# A helical minibinder on the strands of NapD

A tyrosine, offering both an aromatic ring and a hydroxyl group, stands out on the strands of the bacterial chaperone NapD. In the starting design, a 79-residue minibinder, the first and third helices meet around it, and the first extends across neighbouring hydrophobic and charged side chains.

Target sequence: MNIAGVIVHASPRYKTQVRESLQTLQGVEVHFETPDGRFIVTIEEEEQAIVADTIMNLHKLDGVLSAAMVYQHSEPDEEVENEK

Starting binder: QNESEQSREFRRLLRQFQVQAAIIVIEAEDGGDPEEEARRFVRVIEELLEENPEVSEEERELIRRMARRFVETFLAANQ

The predicted pose of the binder on its target:
């Protein structure tokens, strides 16, 4: 199981279009939206490669200024922060 | 094993973790105090763990490690 949190920033004139596009993407949920067009989304998929492709596709949506990953969790290659 | 209620609870915690982490990033971009936001984030994560008692201790410890790692990265980026 793989999940990423992403902040998508839409240009003001595209805010509605971006919201609608995000709501139609498979594996993507919109959780929060600021008045100035920042969206908090989660991307949940079975494969890390699909999560990565989805993030790249977010950058390509019309009206998207940026898509920044906040945190990512991947199951089989679990991140272990405890190095000591 | 199969997708149990416990598994579903953990996935929900992971989603809520992502949302809360993103919220404090946005608040820092808007001029919020990073140390205050990090403290609020930790409090919210602990509350989420309390609300989901079915999640295993291993999963709870994982969430706490994720929160610690995220807070360290967040504070370093917002000095």
């Amino acid at each position: 199981m793989n999940i990423a949190g992403v902040i998508v920033h839409a240009s003001p004139r595209y805010k509605t279009q971006v919201r609608e596009s995000l709501q139609t993407l498979q594996g993507v949920e919109v959780h929060f939206e600021t008045p100035d067009g920042r969206f908090i989304v989660t991307i949940e998929e079975e494969e890390q490669a699909i999560v990565a492709d989805t993030i790249m596709n977010l950058h390509k949506l019309d009206g998207v200024l940026s898509a920044a990953m906040v945190y990512q969790h991947s199951e089989p290659d679990e991140e272990v922060e405890n190095e000591k | 094993q199969n997708e149990s209620e416990q598994s579903r609870e953990f996935r929900r915690l992971l989603r809520q973790f992502q949302v809360q982490a993103a919220i404090i990033v946005i608040e820092a971009e808007d001029g919020g105090d990073p140390e205050e936001e990090a403290r609020r984030f930790v409090r919210v994560i602990e509350e989420l763990l309390e609300e989901n008692p079915e999640v295993s201790e291993e999963e709870r410890e994982l969430i706490r490690r994720m929160a610690r790692r995220f807070v360290e990265t967040f504070l370093a980026a917002n000095q």

All structures are computed, and the effect of each swap is inferred from the predicted interface rather than measured. Swaps always refer to the binder.

## The flanks and centre of the site

The first round combines Arg11Val and Arg69Lys, and the prediction is that binding is down. Valine keeps contact with NapD's Met1 but cannot reproduce arginine's salt bridge to target Glu44. Lys69 only grazes target Tyr71, as before, so the lost bridge is the likelier cause.

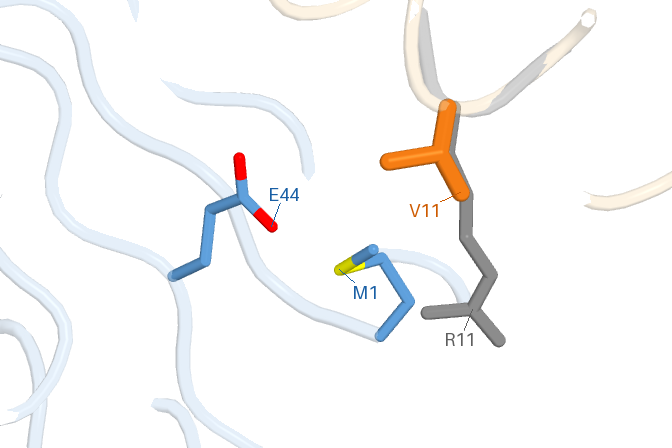
Arg11Val beside target Met1 and Glu44, with the old side chain gray, the new one orange and target residues blue. Throughout, dashed lines are the polar contacts of just the one model drawn; the text goes by what most predictions agree on, which may be fewer bonds.

Judged against the running best, still the starting design, the Arg69Leu and Phe70Asn variant has a looser predicted hold. Phe70 lies against NapD's Val70 and Tyr71, whereas the smaller, polar asparagine loses the valine. Leu69 remains marginal and seems to offer no compensation.

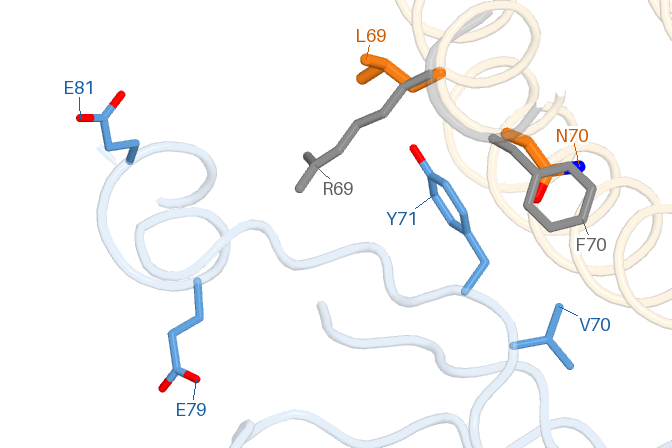
Phe70Asn and Arg69Leu near target Val70 and Tyr71.

After Gln18Leu and Thr73Arg, predicted affinity is higher, and this becomes the running best. Leu18, in the first helix, gives up glutamine's hydrogen bond to the backbone of target Gly5 but still meets Ile3, Ala4, Gly5, Thr42 and Tyr71. These largely nonpolar surroundings plausibly favor leucine, although Arg73 now brushes Tyr71 and may contribute.

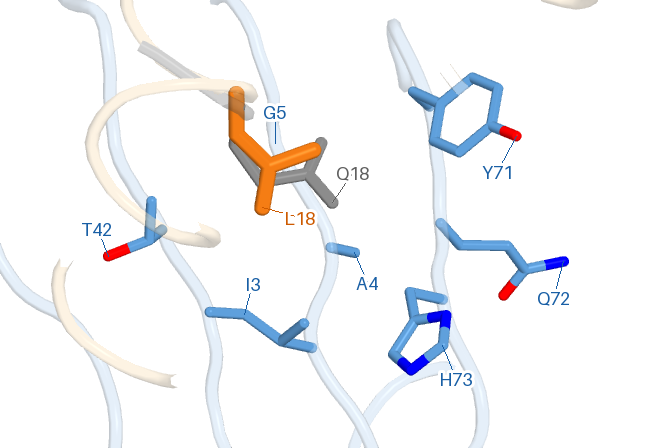
Gln18Leu among target Ile3, Ala4, Gly5, Thr42 and Tyr71.

For Ala21Trp, Asp30Tyr and Met66Gln, the call is that modelled binding is sharply down. Tryptophan gains contact with NapD's Val70 and Tyr71, but the binder's Leu14, Phe17 and Leu18 each lose a partner, suggesting that its bulk disturbs the fit. Tyr30 also trades a salt bridge with target Arg38 for a hydrogen bond to Asp36, and Gln66 loses target His73.

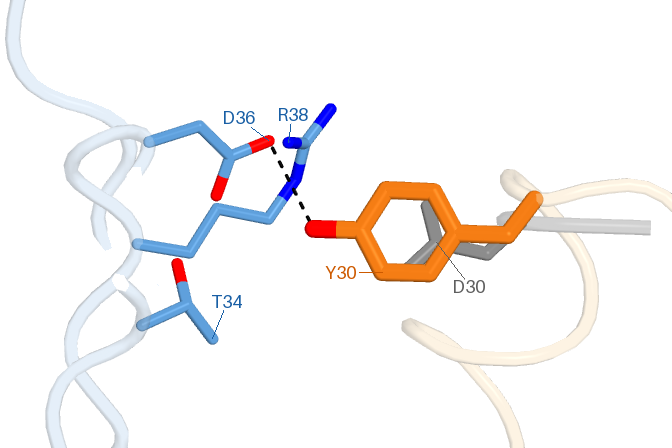
Asp30Tyr near target Thr34, Asp36 and Arg38.

## Around NapD's Met1 and acidic tail

With Phe10Trp, Glu59Arg and Arg69Asp, the predicted hold is firmer, and all three swaps are carried forward. Where phenylalanine only skims NapD's Glu75, tryptophan rests against it and donates a hydrogen bond. Asp69 closes on target Tyr71 and hydrogen-bonds to it, Arg59 comes just within reach of Glu75, and binder Ser7 gains a hydrogen bond to target Glu78. No swap can be credited alone.

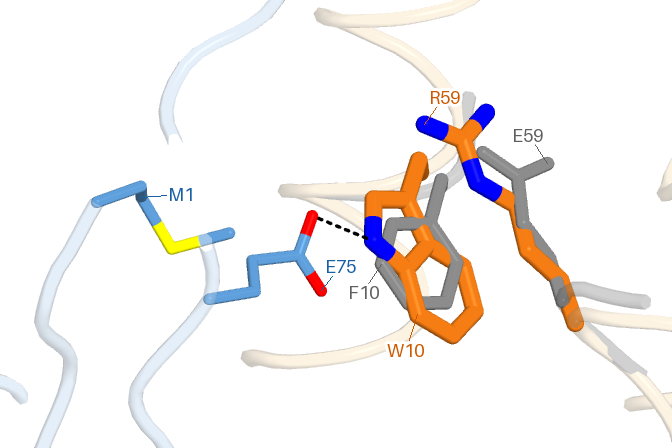
Phe10Trp and Glu59Arg near target Met1 and Glu75.

After Leu14Phe, Leu62Ile and Arg73Met, computed affinity is much lower. Phe14 adds NapD's Ile3 and Glu75 to leucine's partners, Met1 and His73, and Met73 settles against Tyr71. Yet Ile62 largely withdraws from His73, and Asp69 no longer nestles against Tyr71. The added contacts may come at the expense of overall fit.

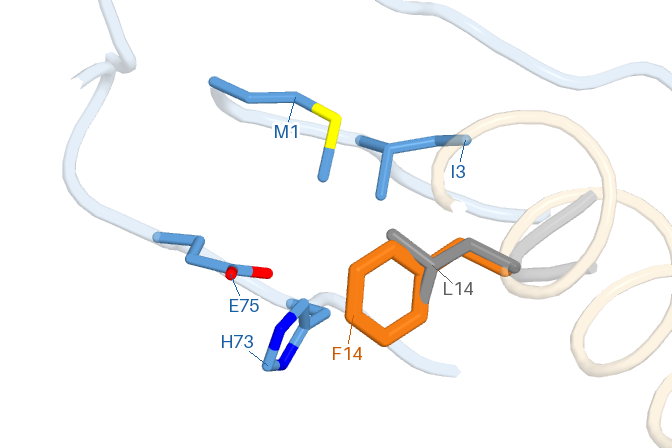
Leu14Phe among target Met1, Ile3, His73 and Glu75.

The prediction for Arg15Ala and Asp30Asn is that binding is flat, so neither is kept. Alanine forfeits salt bridges to NapD's Glu29 and Glu44, while Asn30 replaces the bridge to target Arg38 with a hydrogen bond. These charge pairs appear dispensable, perhaps because water competes for them.

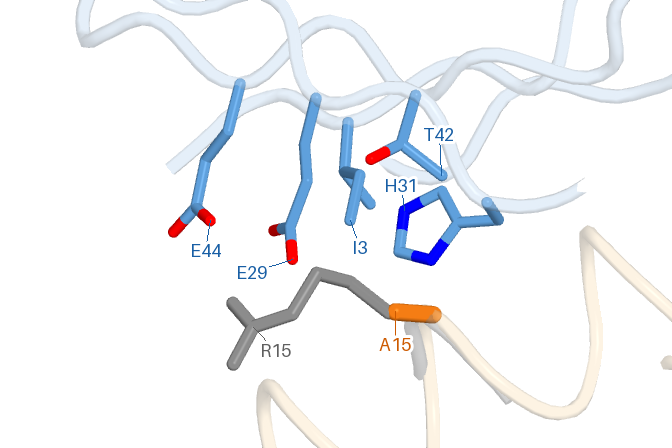
Arg15Ala near target Glu29, His31, Thr42 and Glu44.

Against the running best, the Leu14Gln and Ala21Asp variant is predicted to hold far more loosely. Gln14 loses NapD's Met1 and only skirts His73, while Asp21 brings a charge near hydrophobic Val70. Asp69 again eases away from target Tyr71. Both swaps put polar groups where nonpolar ones probably fit better.

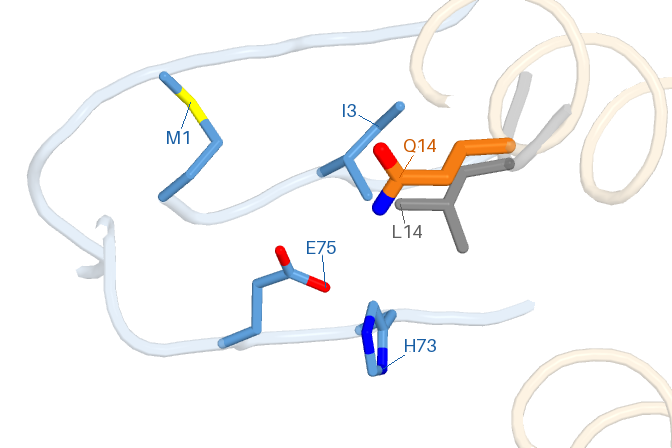
Leu14Gln near target Met1, Ile3, His73 and Glu75.

After Glu3Pro, Ser7Glu and Trp10Phe, predicted affinity is essentially the same, and the running best stands. Pro3 removes a negative charge near NapD's Glu78, but Glu7 introduces another in place of serine's hydrogen bond. Phe10 leaves target Glu75 for Met1. Tryptophan's hydrogen bond therefore looks inessential, unless opposing effects cancel.

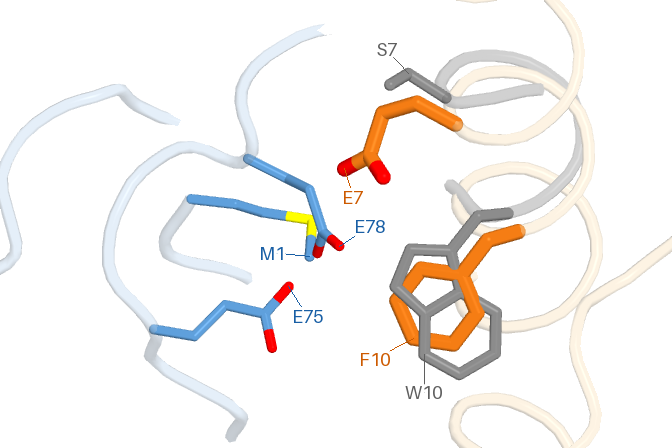
Trp10Phe and Ser7Glu near target Met1, Glu75 and Glu78.

## The tyrosine's neighbours and the ends of the first helix

For Phe17Arg, Val25Ile and Asp30Met, computed binding is steeply down. Arg17 abandons the contact phenylalanine makes with NapD's Tyr71, and Met30 loses Arg38. Ile25 keeps target Ile7 and adds Val70. Since the charge at position 30 seems dispensable, the missing ring is a reasonable suspect.

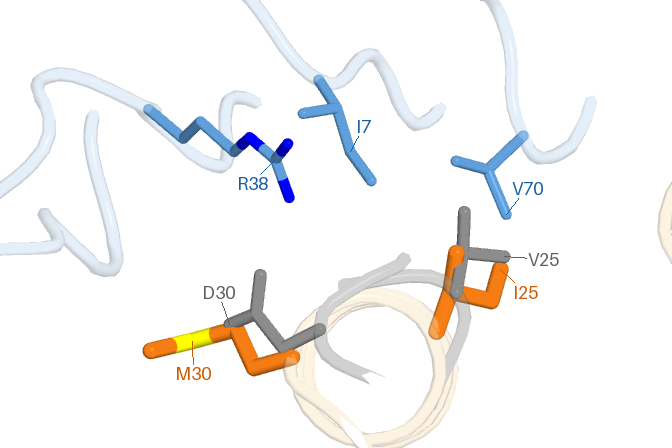
Val25Ile and Asp30Met near target Ile7, Arg38 and Val70.

The Glu3Pro, Ser4Leu and Glu50Arg variant has a predicted hold neither firmer nor looser, and is set aside. Pro3 has no stable partner, Leu4 merely brushes NapD's Val80 instead of Glu78, and position 50, in the second helix, stays outside the interface.

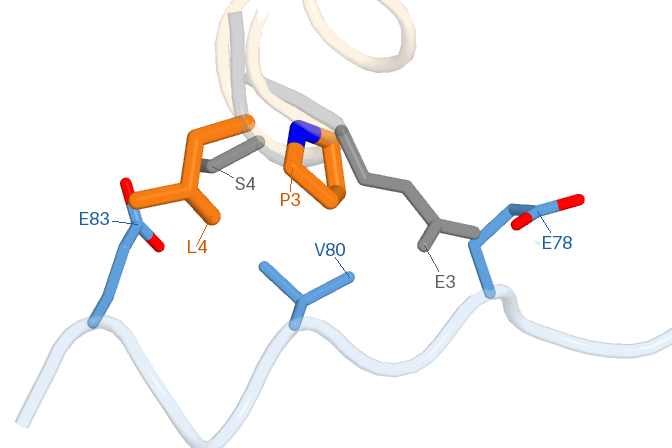
Ser4Leu and Glu3Pro near target Glu78, Val80 and Glu83.

After Asp30Glu, Met66Glu and Phe70Leu, modelled affinity is far lower. Glu66 hydrogen-bonds to NapD's Tyr71 but loses methionine's contact with His73, and Leu70 loses both Val70 and Tyr71. Glu30 preserves the bridge to target Arg38 while approaching the like charge of Asp36. Thinner hydrophobic cover from the third helix is a plausible explanation.

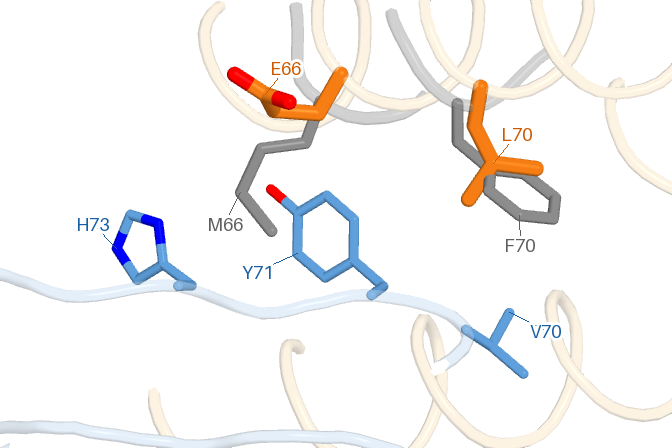
Met66Glu and Phe70Leu beside target Val70, Tyr71 and His73.

## Along the first helix

With Glu3Pro, Val19Thr and Ile24Ala, predicted binding is flat, and the running best remains. Threonine, similar in shape to valine, retains NapD's His31 and Ile40, while positions 3 and 24 make no lasting contact. Binder Val25 picks up target Val70 as Phe70 loses it.

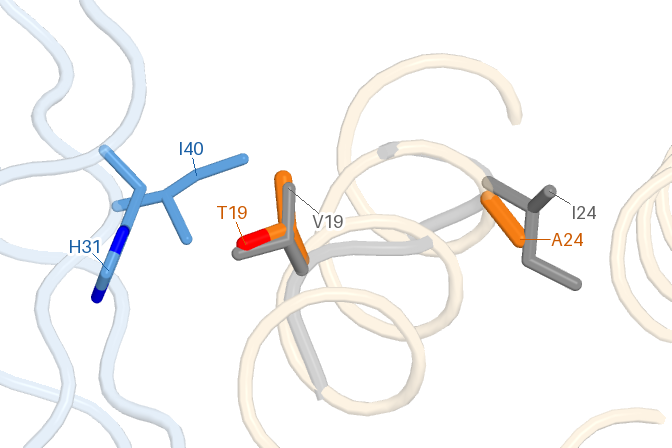
Val19Thr and Ile24Ala, with target His31 and Ile40.

The Glu3Asn, Ala22Ser and Arg73Asp variant is expected to hold about as firmly as the running best, which it does not replace. Serine is small enough to keep alanine's contacts with NapD's Ile7 and Ile40, and Asn3 only grazes target Glu83. Asp73 drops arginine's faint contact with Tyr71, which points toward Leu18 as the source of the third round's gain.

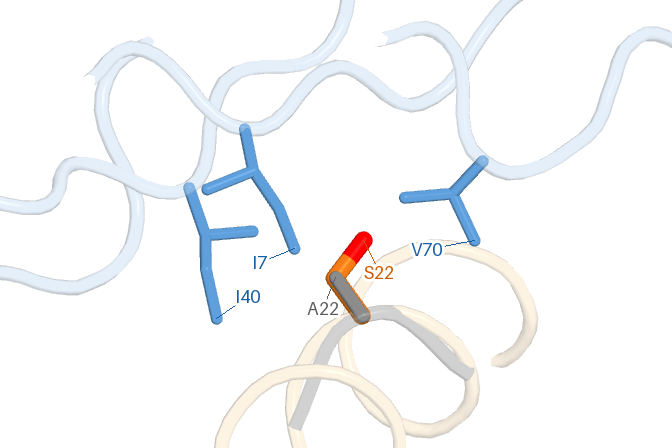
Ala22Ser near target Ile7, Ile40 and Val70.

After Arg15Lys and Glu29Arg, predicted affinity is unchanged, and neither is adopted. Lysine preserves the salt bridges to NapD's Glu29 and Glu44. The binder's own position 29 loses its bridge to target Arg38, again suggesting that this charged edge contributes little.

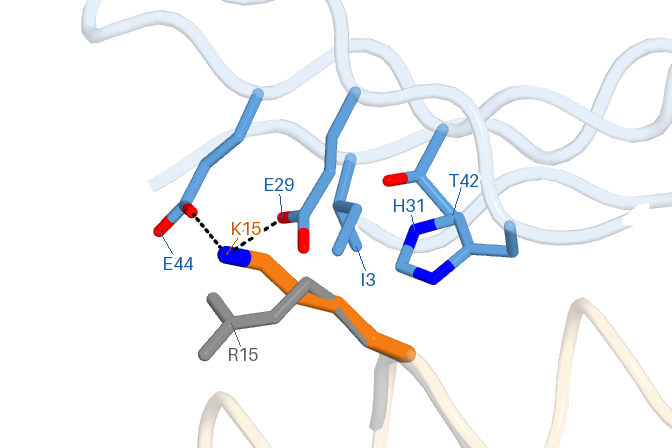
Arg15Lys near target Glu29, His31, Thr42 and Glu44.

The call for Glu3Pro and Ser4Ala is that computed binding is level, leaving the running best in place. Both positions disengage from NapD's Glu78, as does Ser7, so this end of the helix appears to matter little.

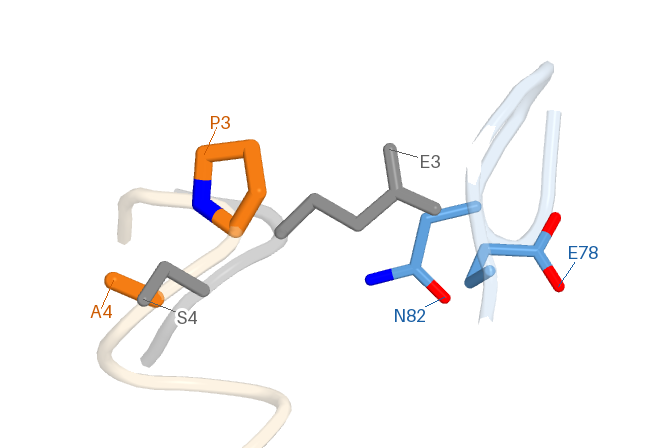
Glu3Pro and Ser4Ala near target Glu78 and Asn82.

With Ser7Glu, Leu18Phe and Arg59His, the predicted hold is looser. Phe18 loses NapD's Thr42 and reaches toward Gln72 and His73, while binder Val19 loses Ile40. Glu7 and His59 lose touch with the acidic tail. Because Glu7 appears earlier without net cost, an oversized ring at position 18 is the likelier cause.

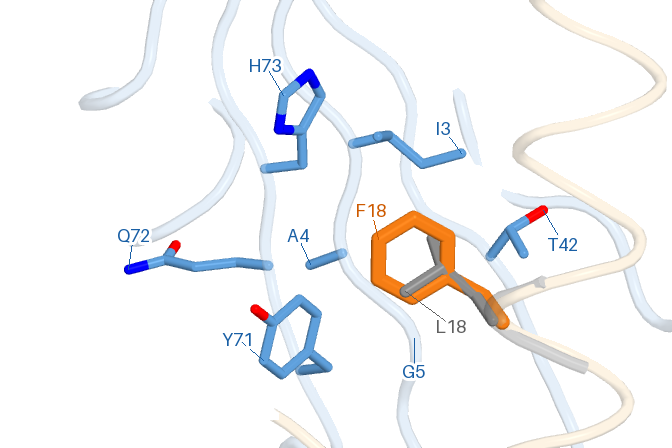
Leu18Phe among target Ile3, Thr42, Tyr71, Gln72 and His73.

## The assembled interface

The best design comes from the fifth round and carries Phe10Trp, Gln18Leu, Glu59Arg, Arg69Asp and Thr73Arg. Its interface is confidently modelled, and it is predicted to bind better than the starting design.

Final binder: QNESEQSREWRRLLRQFLVQAAIIVIEAEDGGDPEEEARRFVRVIEELLEENPEVSEERRELIRRMARDFVERFLAANQ

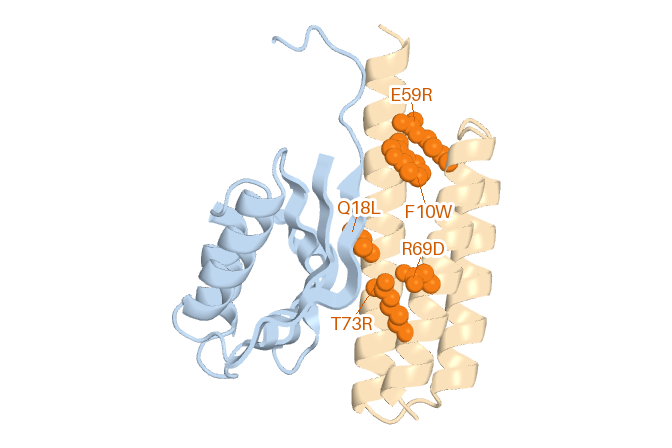
The final complex, with NapD pale blue, the binder pale orange and side chains that differ from the start as orange spheres.

The predictions favor close hydrophobic packing around NapD's Tyr71, Val70, His73 and Ile3. On the binder, this means leucines at 14 and 18, phenylalanines at 17 and 70, methionine at 66 and a small residue at 21, though these preferences rest on combined swaps. Arg11 opposite target Glu44 and Asp69 opposite Tyr71 seem worth keeping, while position 10 accepts either aromatic ring tried.

Binder positions 3, 4, 7, 15 and 29 appear tolerant, 19 and 22 accept small hydroxyl side chains, and 30 accepts asparagine. The changes to avoid are larger rings at 14, 18 or 21 and polar replacements for the central hydrophobic residues, even when they add contacts or hydrogen bonds.